Biochemist: The target is a DUF6916 domain-containing protein from Flavobacterium: MDITLLSVNNFNSLLNTIFVIKISEEVQLDAELISATEFNSYSPLERTPFSLVFRTQQKDEYYEQGIFTVIHPQEGNLELFLTPLGFDEVGMKYEAVFS

The starting nanobody is: QVQLVESGGGLVQAGGSLRLSCAASGLTFDDYAMAWFRRAPGKEREFVAAIILPWGNTYYADSVKGRFTISRDHAKNTVSLQMNSLRPEDTAVYYCAASNMRRGGRLSSEEKYDYWGQGTRVTVSA

Which site are we looking at?

Structural biologist: Target loop residues K59, D60, E61, Y62, E64 and F87, and strand residues P84, L85, G86 and M92. Numbering is sequential along each chain, with no antibody scheme. All structures and binding effects here are computed, not measured.

Biochemist: What does W55M do in the binder's CDR2?

Structural biologist: Predicted binding is reduced. A flexible thioether replaces a broad aromatic ring, but neither the start nor this variant docks reliably, so contacts cannot explain the loss.

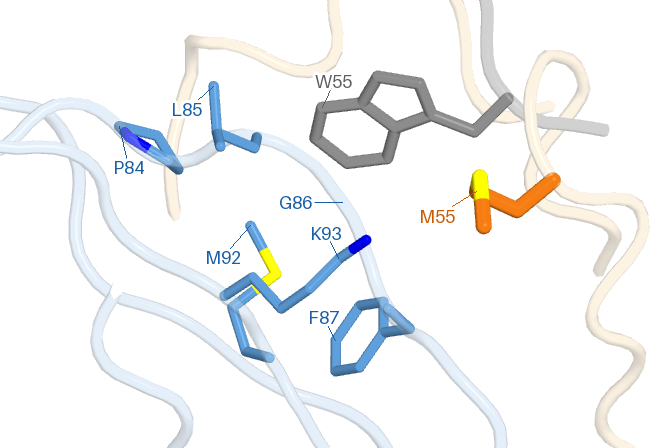
W55M, with the old side chain gray, the new one orange, and target residues P84, L85, G86, F87, M92 and K93 blue. The close-ups each come from a single predicted structure, whose polar contacts are dashed; some don't hold up in repeat predictions, and the text doesn't count them.

Biochemist: And G105H in CDR3?

Structural biologist: It underperforms the start in silico. Histidine adds bulk and restricts the backbone, but the binder's placement remains uncertain. The start stays the current lead.

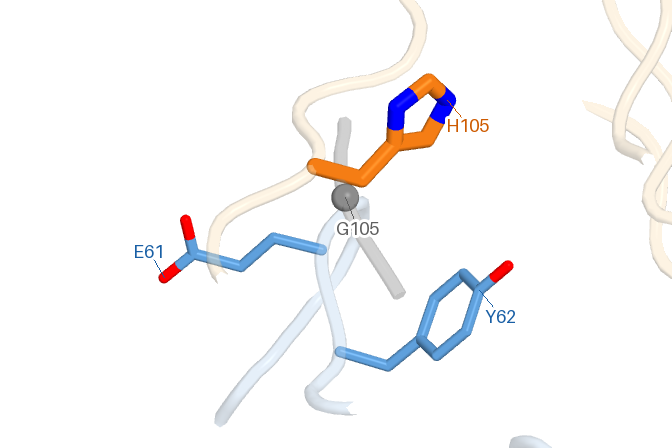
G105H with target residues E61 and Y62.

Biochemist: What about M34I in CDR1?

Structural biologist: Predicted binding is greatly improved, making this the current lead. The complex now has a well-defined arrangement, although I34 makes no consistent target contact. This position usually faces the nanobody's core, so the branched isoleucine may help by steadying the binding loops.

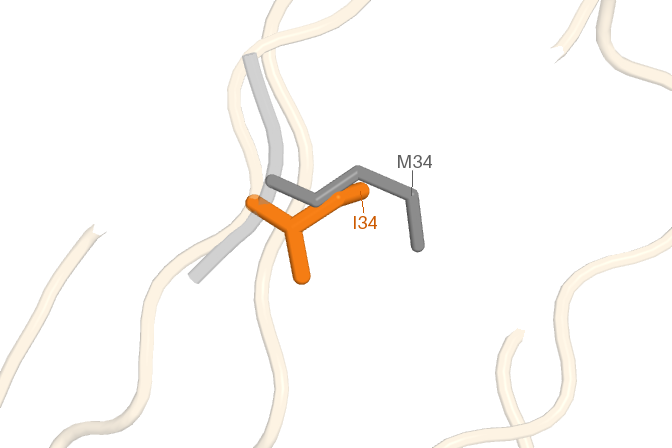
M34I, with no target residue close enough to draw.

Biochemist: With I34 carried forward, how does G104V in CDR3 fare?

Structural biologist: It is predicted to destabilize the complex severely. G104 only grazes target Y62, Y63 and E64, yet with valine there is no reliable docking. The loop may need glycine's flexibility or small size.

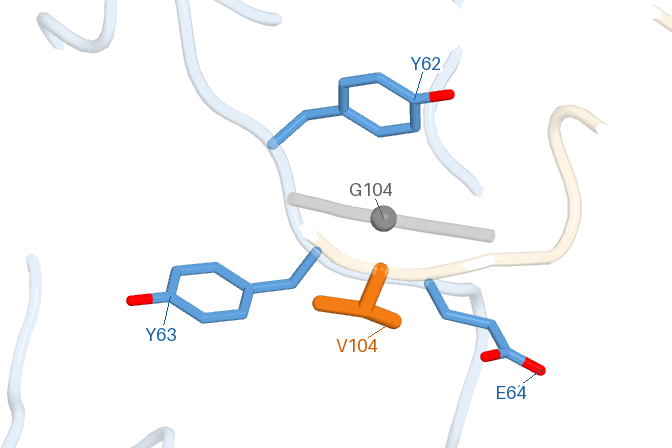
G104V laid onto the earlier pose, with target Y62, Y63 and E64.

Biochemist: What happens with K112D, also in CDR3?

Structural biologist: Predicted binding is sharply reduced. K112 hydrogen-bonds to target Y62, whereas the variant cannot be placed with confidence. Aspartate is shorter, and its negative charge may suit this acidic site poorly.

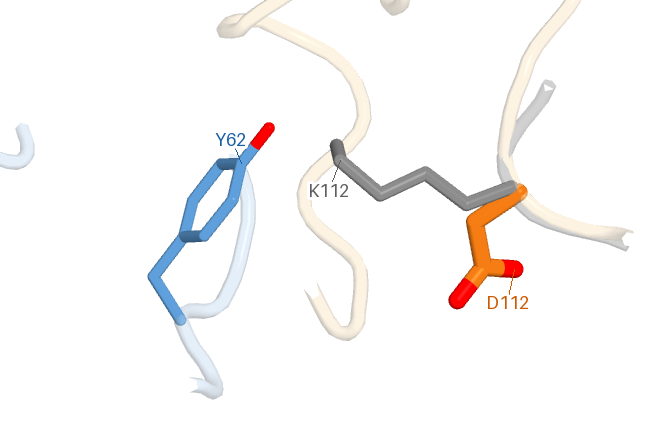
K112D with target Y62.

Biochemist: And G105N?

Structural biologist: It underperforms the current lead by a wide margin in silico. The backbone of G105 hydrogen-bonds to that of target Y62, and with asparagine the docking becomes uncertain. Such a close approach may leave no room for a side chain.

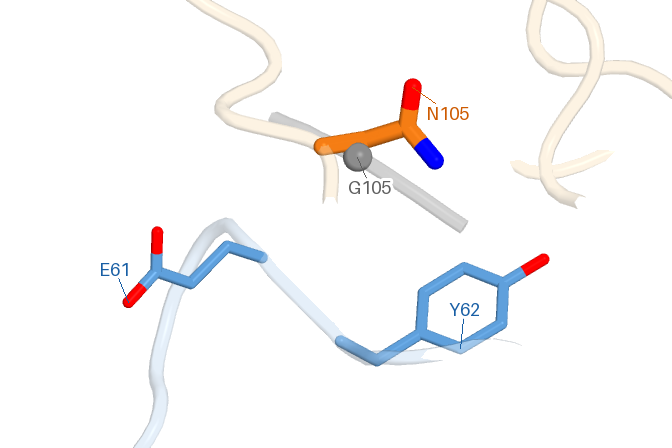
G105N with target E61 and Y62.

Biochemist: How about N57P in CDR2?

Structural biologist: That mutation is predicted to diminish binding greatly. N57 rests against target F87 and hydrogen-bonds to its backbone, while the variant has no dependable pose. Proline cannot donate a hydrogen bond and may also distort the loop.

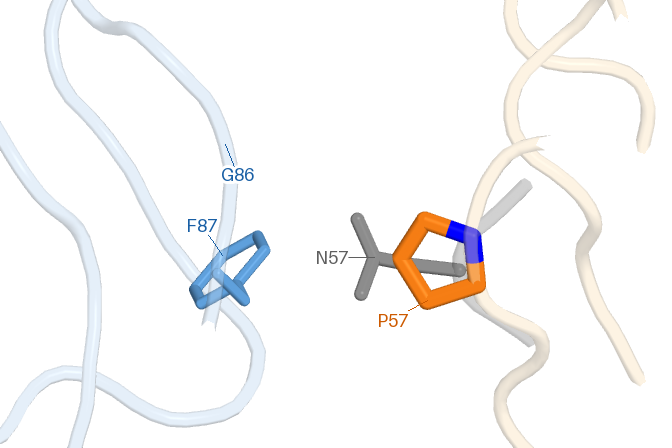
N57P laid onto the earlier pose, with target G86 and F87.

Biochemist: What does R103Y do in CDR3?

Structural biologist: Predicted binding is reduced. Either residue hydrogen-bonds to target Y62 through its own backbone. Elsewhere, binder M101 gains packing against Y62 while W55 loses it. That trade may be unfavorable, as may removing a positive charge near target E64.

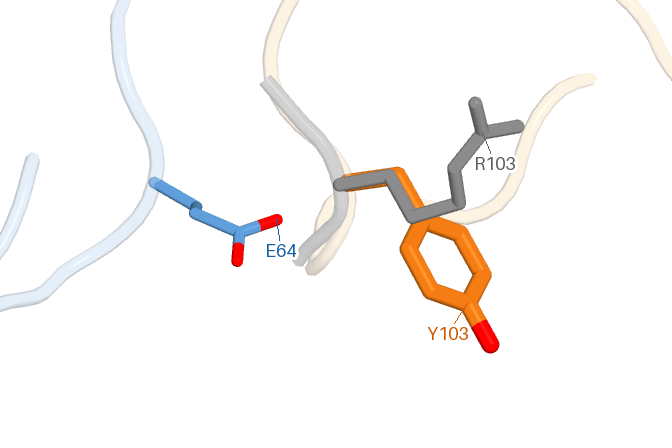
R103Y with target E64.

Biochemist: And G105Y?

Structural biologist: It is predicted to destabilize the complex strongly. Glycine's backbone pairing with target Y62 gives way to an unresolved binding mode. As with histidine and asparagine, crowding or backbone strain is plausible.

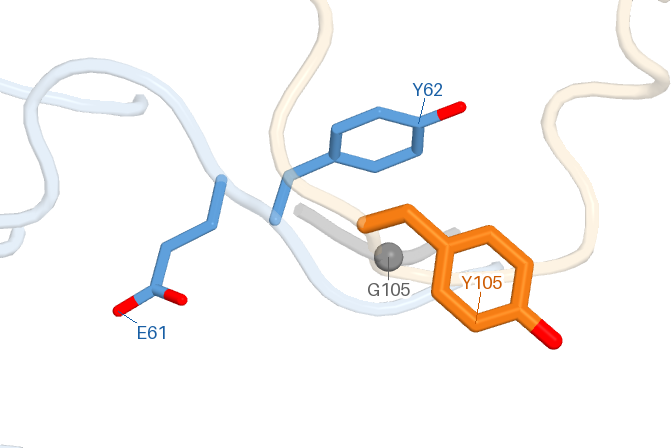
G105Y with target E61 and Y62.

Biochemist: How does R102K in CDR3 compare?

Structural biologist: It underperforms in silico. Arginine brushes target Y62 and E64, while lysine brushes only E64. The charge is preserved, so arginine's reach or shape may matter, though such faint contacts explain little.

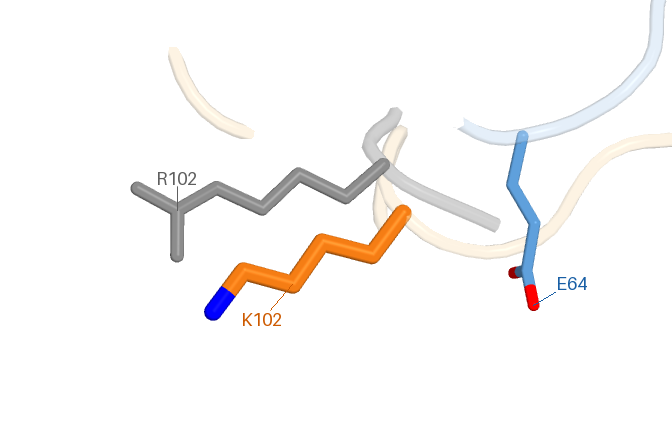
R102K with target E64.

Biochemist: What about L107I, further along that loop?

Structural biologist: Predicted binding is essentially unchanged, so the current lead keeps leucine. Both residues lie against target D60 and share a backbone-to-backbone hydrogen bond with it, which may explain the tolerance. Isoleucine also meets target Y62, without evident benefit.

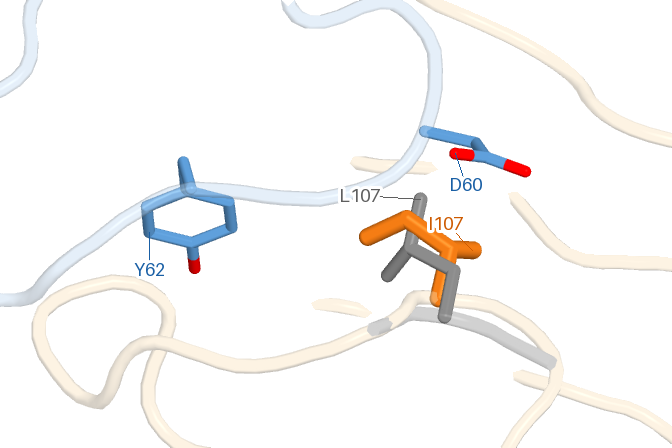
L107I with target D60 and Y62.

Biochemist: And L53W in CDR2?

Structural biologist: It is predicted to boost binding, and joins I34 in the current lead. Neither leucine nor tryptophan holds a lasting contact with the target, so the contacts leave the gain unexplained. The larger ring might support CDR2's shape.

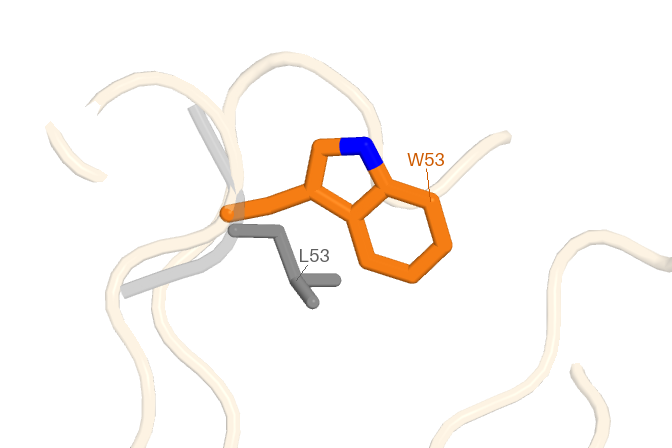
L53W, with no target residue close enough to draw.

Biochemist: On that background, what does the neighboring I52D do?

Structural biologist: Predicted binding is greatly reduced. Both residues sit against target F87, but a charged carboxylate is probably a poor partner for that nonpolar ring. The loop's contacts also shift: binder P54 meets target G86, and binder W55 leaves target Y62, P84 and L85 for D88 and E89. Trading largely hydrophobic neighbors for acidic ones may add to the cost.

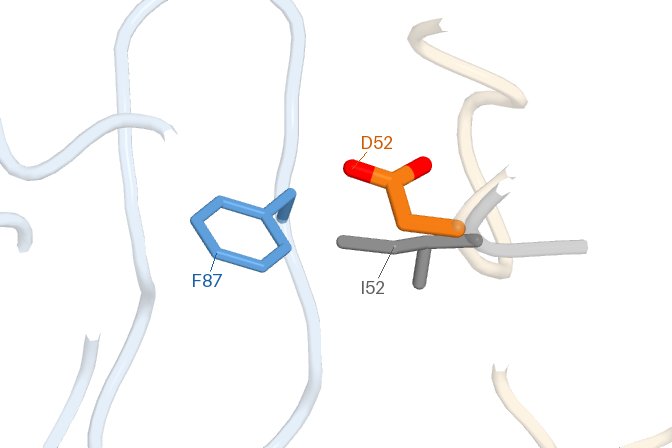
I52D with target F87, the old binder laid onto the new pose.

Biochemist: How does M101L in CDR3 fare?

Structural biologist: In silico, it badly underperforms the current lead. M101 hydrogen-bonds through its backbone to target Y62, and the variant finds no convincing placement. Leucine could form the same bond, so its branched shape may instead disturb the loop's packing.

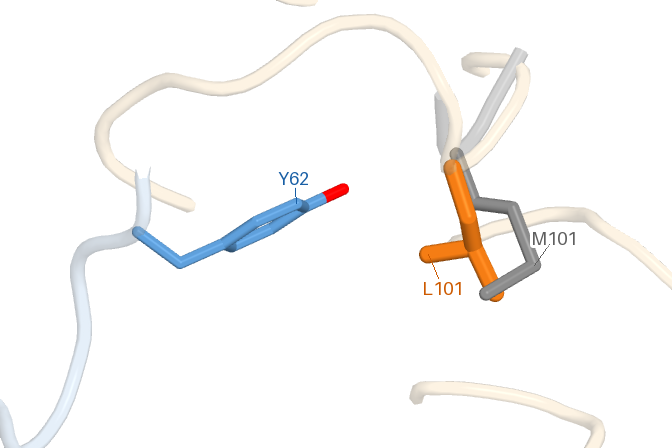
M101L with target Y62.

Biochemist: And G105R?

Structural biologist: It is predicted to diminish binding steeply. Where glycine pairs with the backbone of target Y62, arginine leaves the docking undefined. Even a positive charge near target E61 apparently cannot compensate for losing glycine.

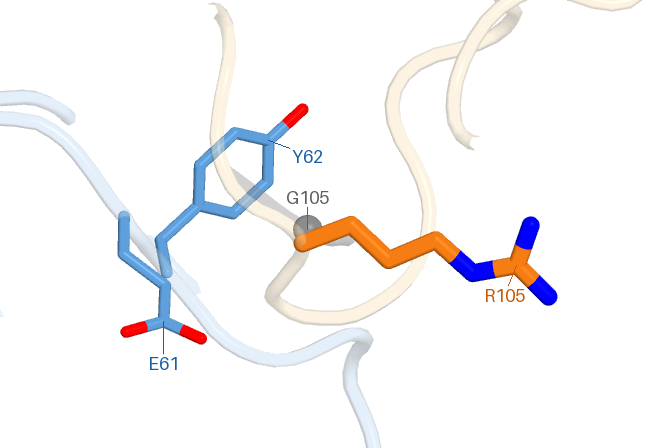
G105R laid onto the earlier pose, with target E61 and Y62.

Biochemist: What about A33T in CDR1?

Structural biologist: Predicted binding is improved, and this variant becomes the current lead. Alanine has no persistent target contact, while threonine just reaches target Y62. It may fill a small gap or support nearby loops, but so light a touch is weak evidence.

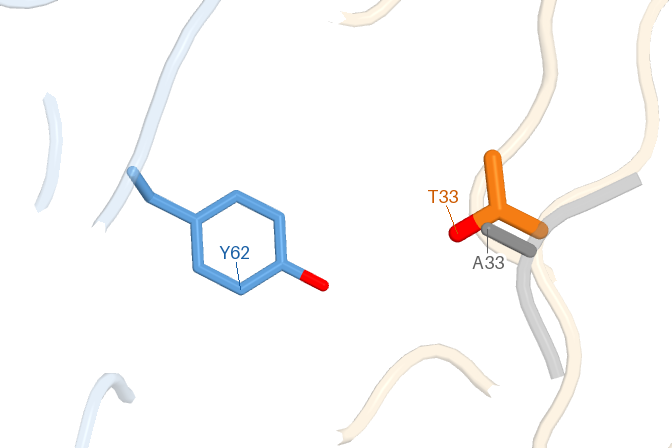
A33T with target Y62.

Biochemist: Which design ranks best overall?

Structural biologist: The one combining A33T, M34I and L53W, which far outperforms the start in silico: QVQLVESGGGLVQAGGSLRLSCAASGLTFDDYTIAWFRRAPGKEREFVAAIIWPWGNTYYADSVKGRFTISRDHAKNTVSLQMNSLRPEDTAVYYCAASNMRRGGRLSSEEKYDYWGQGTRVTVSA

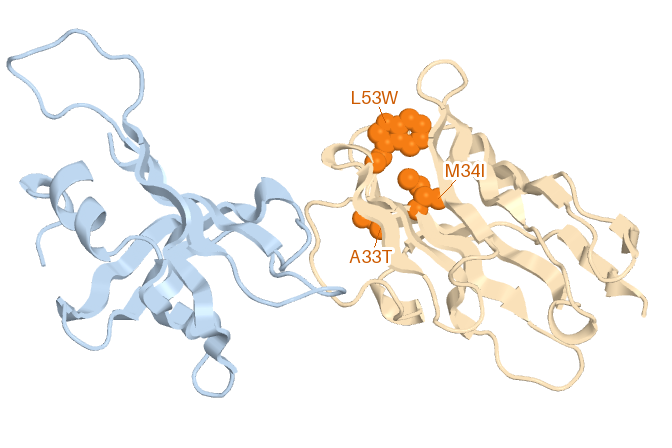
The whole final complex, with the target pale blue, the binder pale orange, and side chains that differ from the start as orange spheres.

Biochemist: So what does this target want from a binder?

Structural biologist: The confidently modelled final interface rests on CDR2 and CDR3. In CDR2, the predictions favor hydrophobic I52 against target F87, with N57 contacting the same residue and hydrogen-bonding to its backbone. Aromatic W55 spans target Y62, P84, L85, G86 and M92 and hydrogen-bonds to the L85 backbone, while binder Y59 leans on target D60.

In CDR3, the backbones of M101 and G105 bond to target Y62, and that of L107 to target D60. Binder R106 forms salt bridges with target D60 and E61, though no variant tests it or Y59. The predictions favor methionine at 101, arginine at 102 and 103, glycine at 104 and 105, and either leucine or isoleucine at 107. They also favor T33, I34 and W53, which seem to help mostly indirectly. They argue against replacing those glycines, swapping W55 for methionine, putting proline at 57, or introducing aspartate at 52 or 112.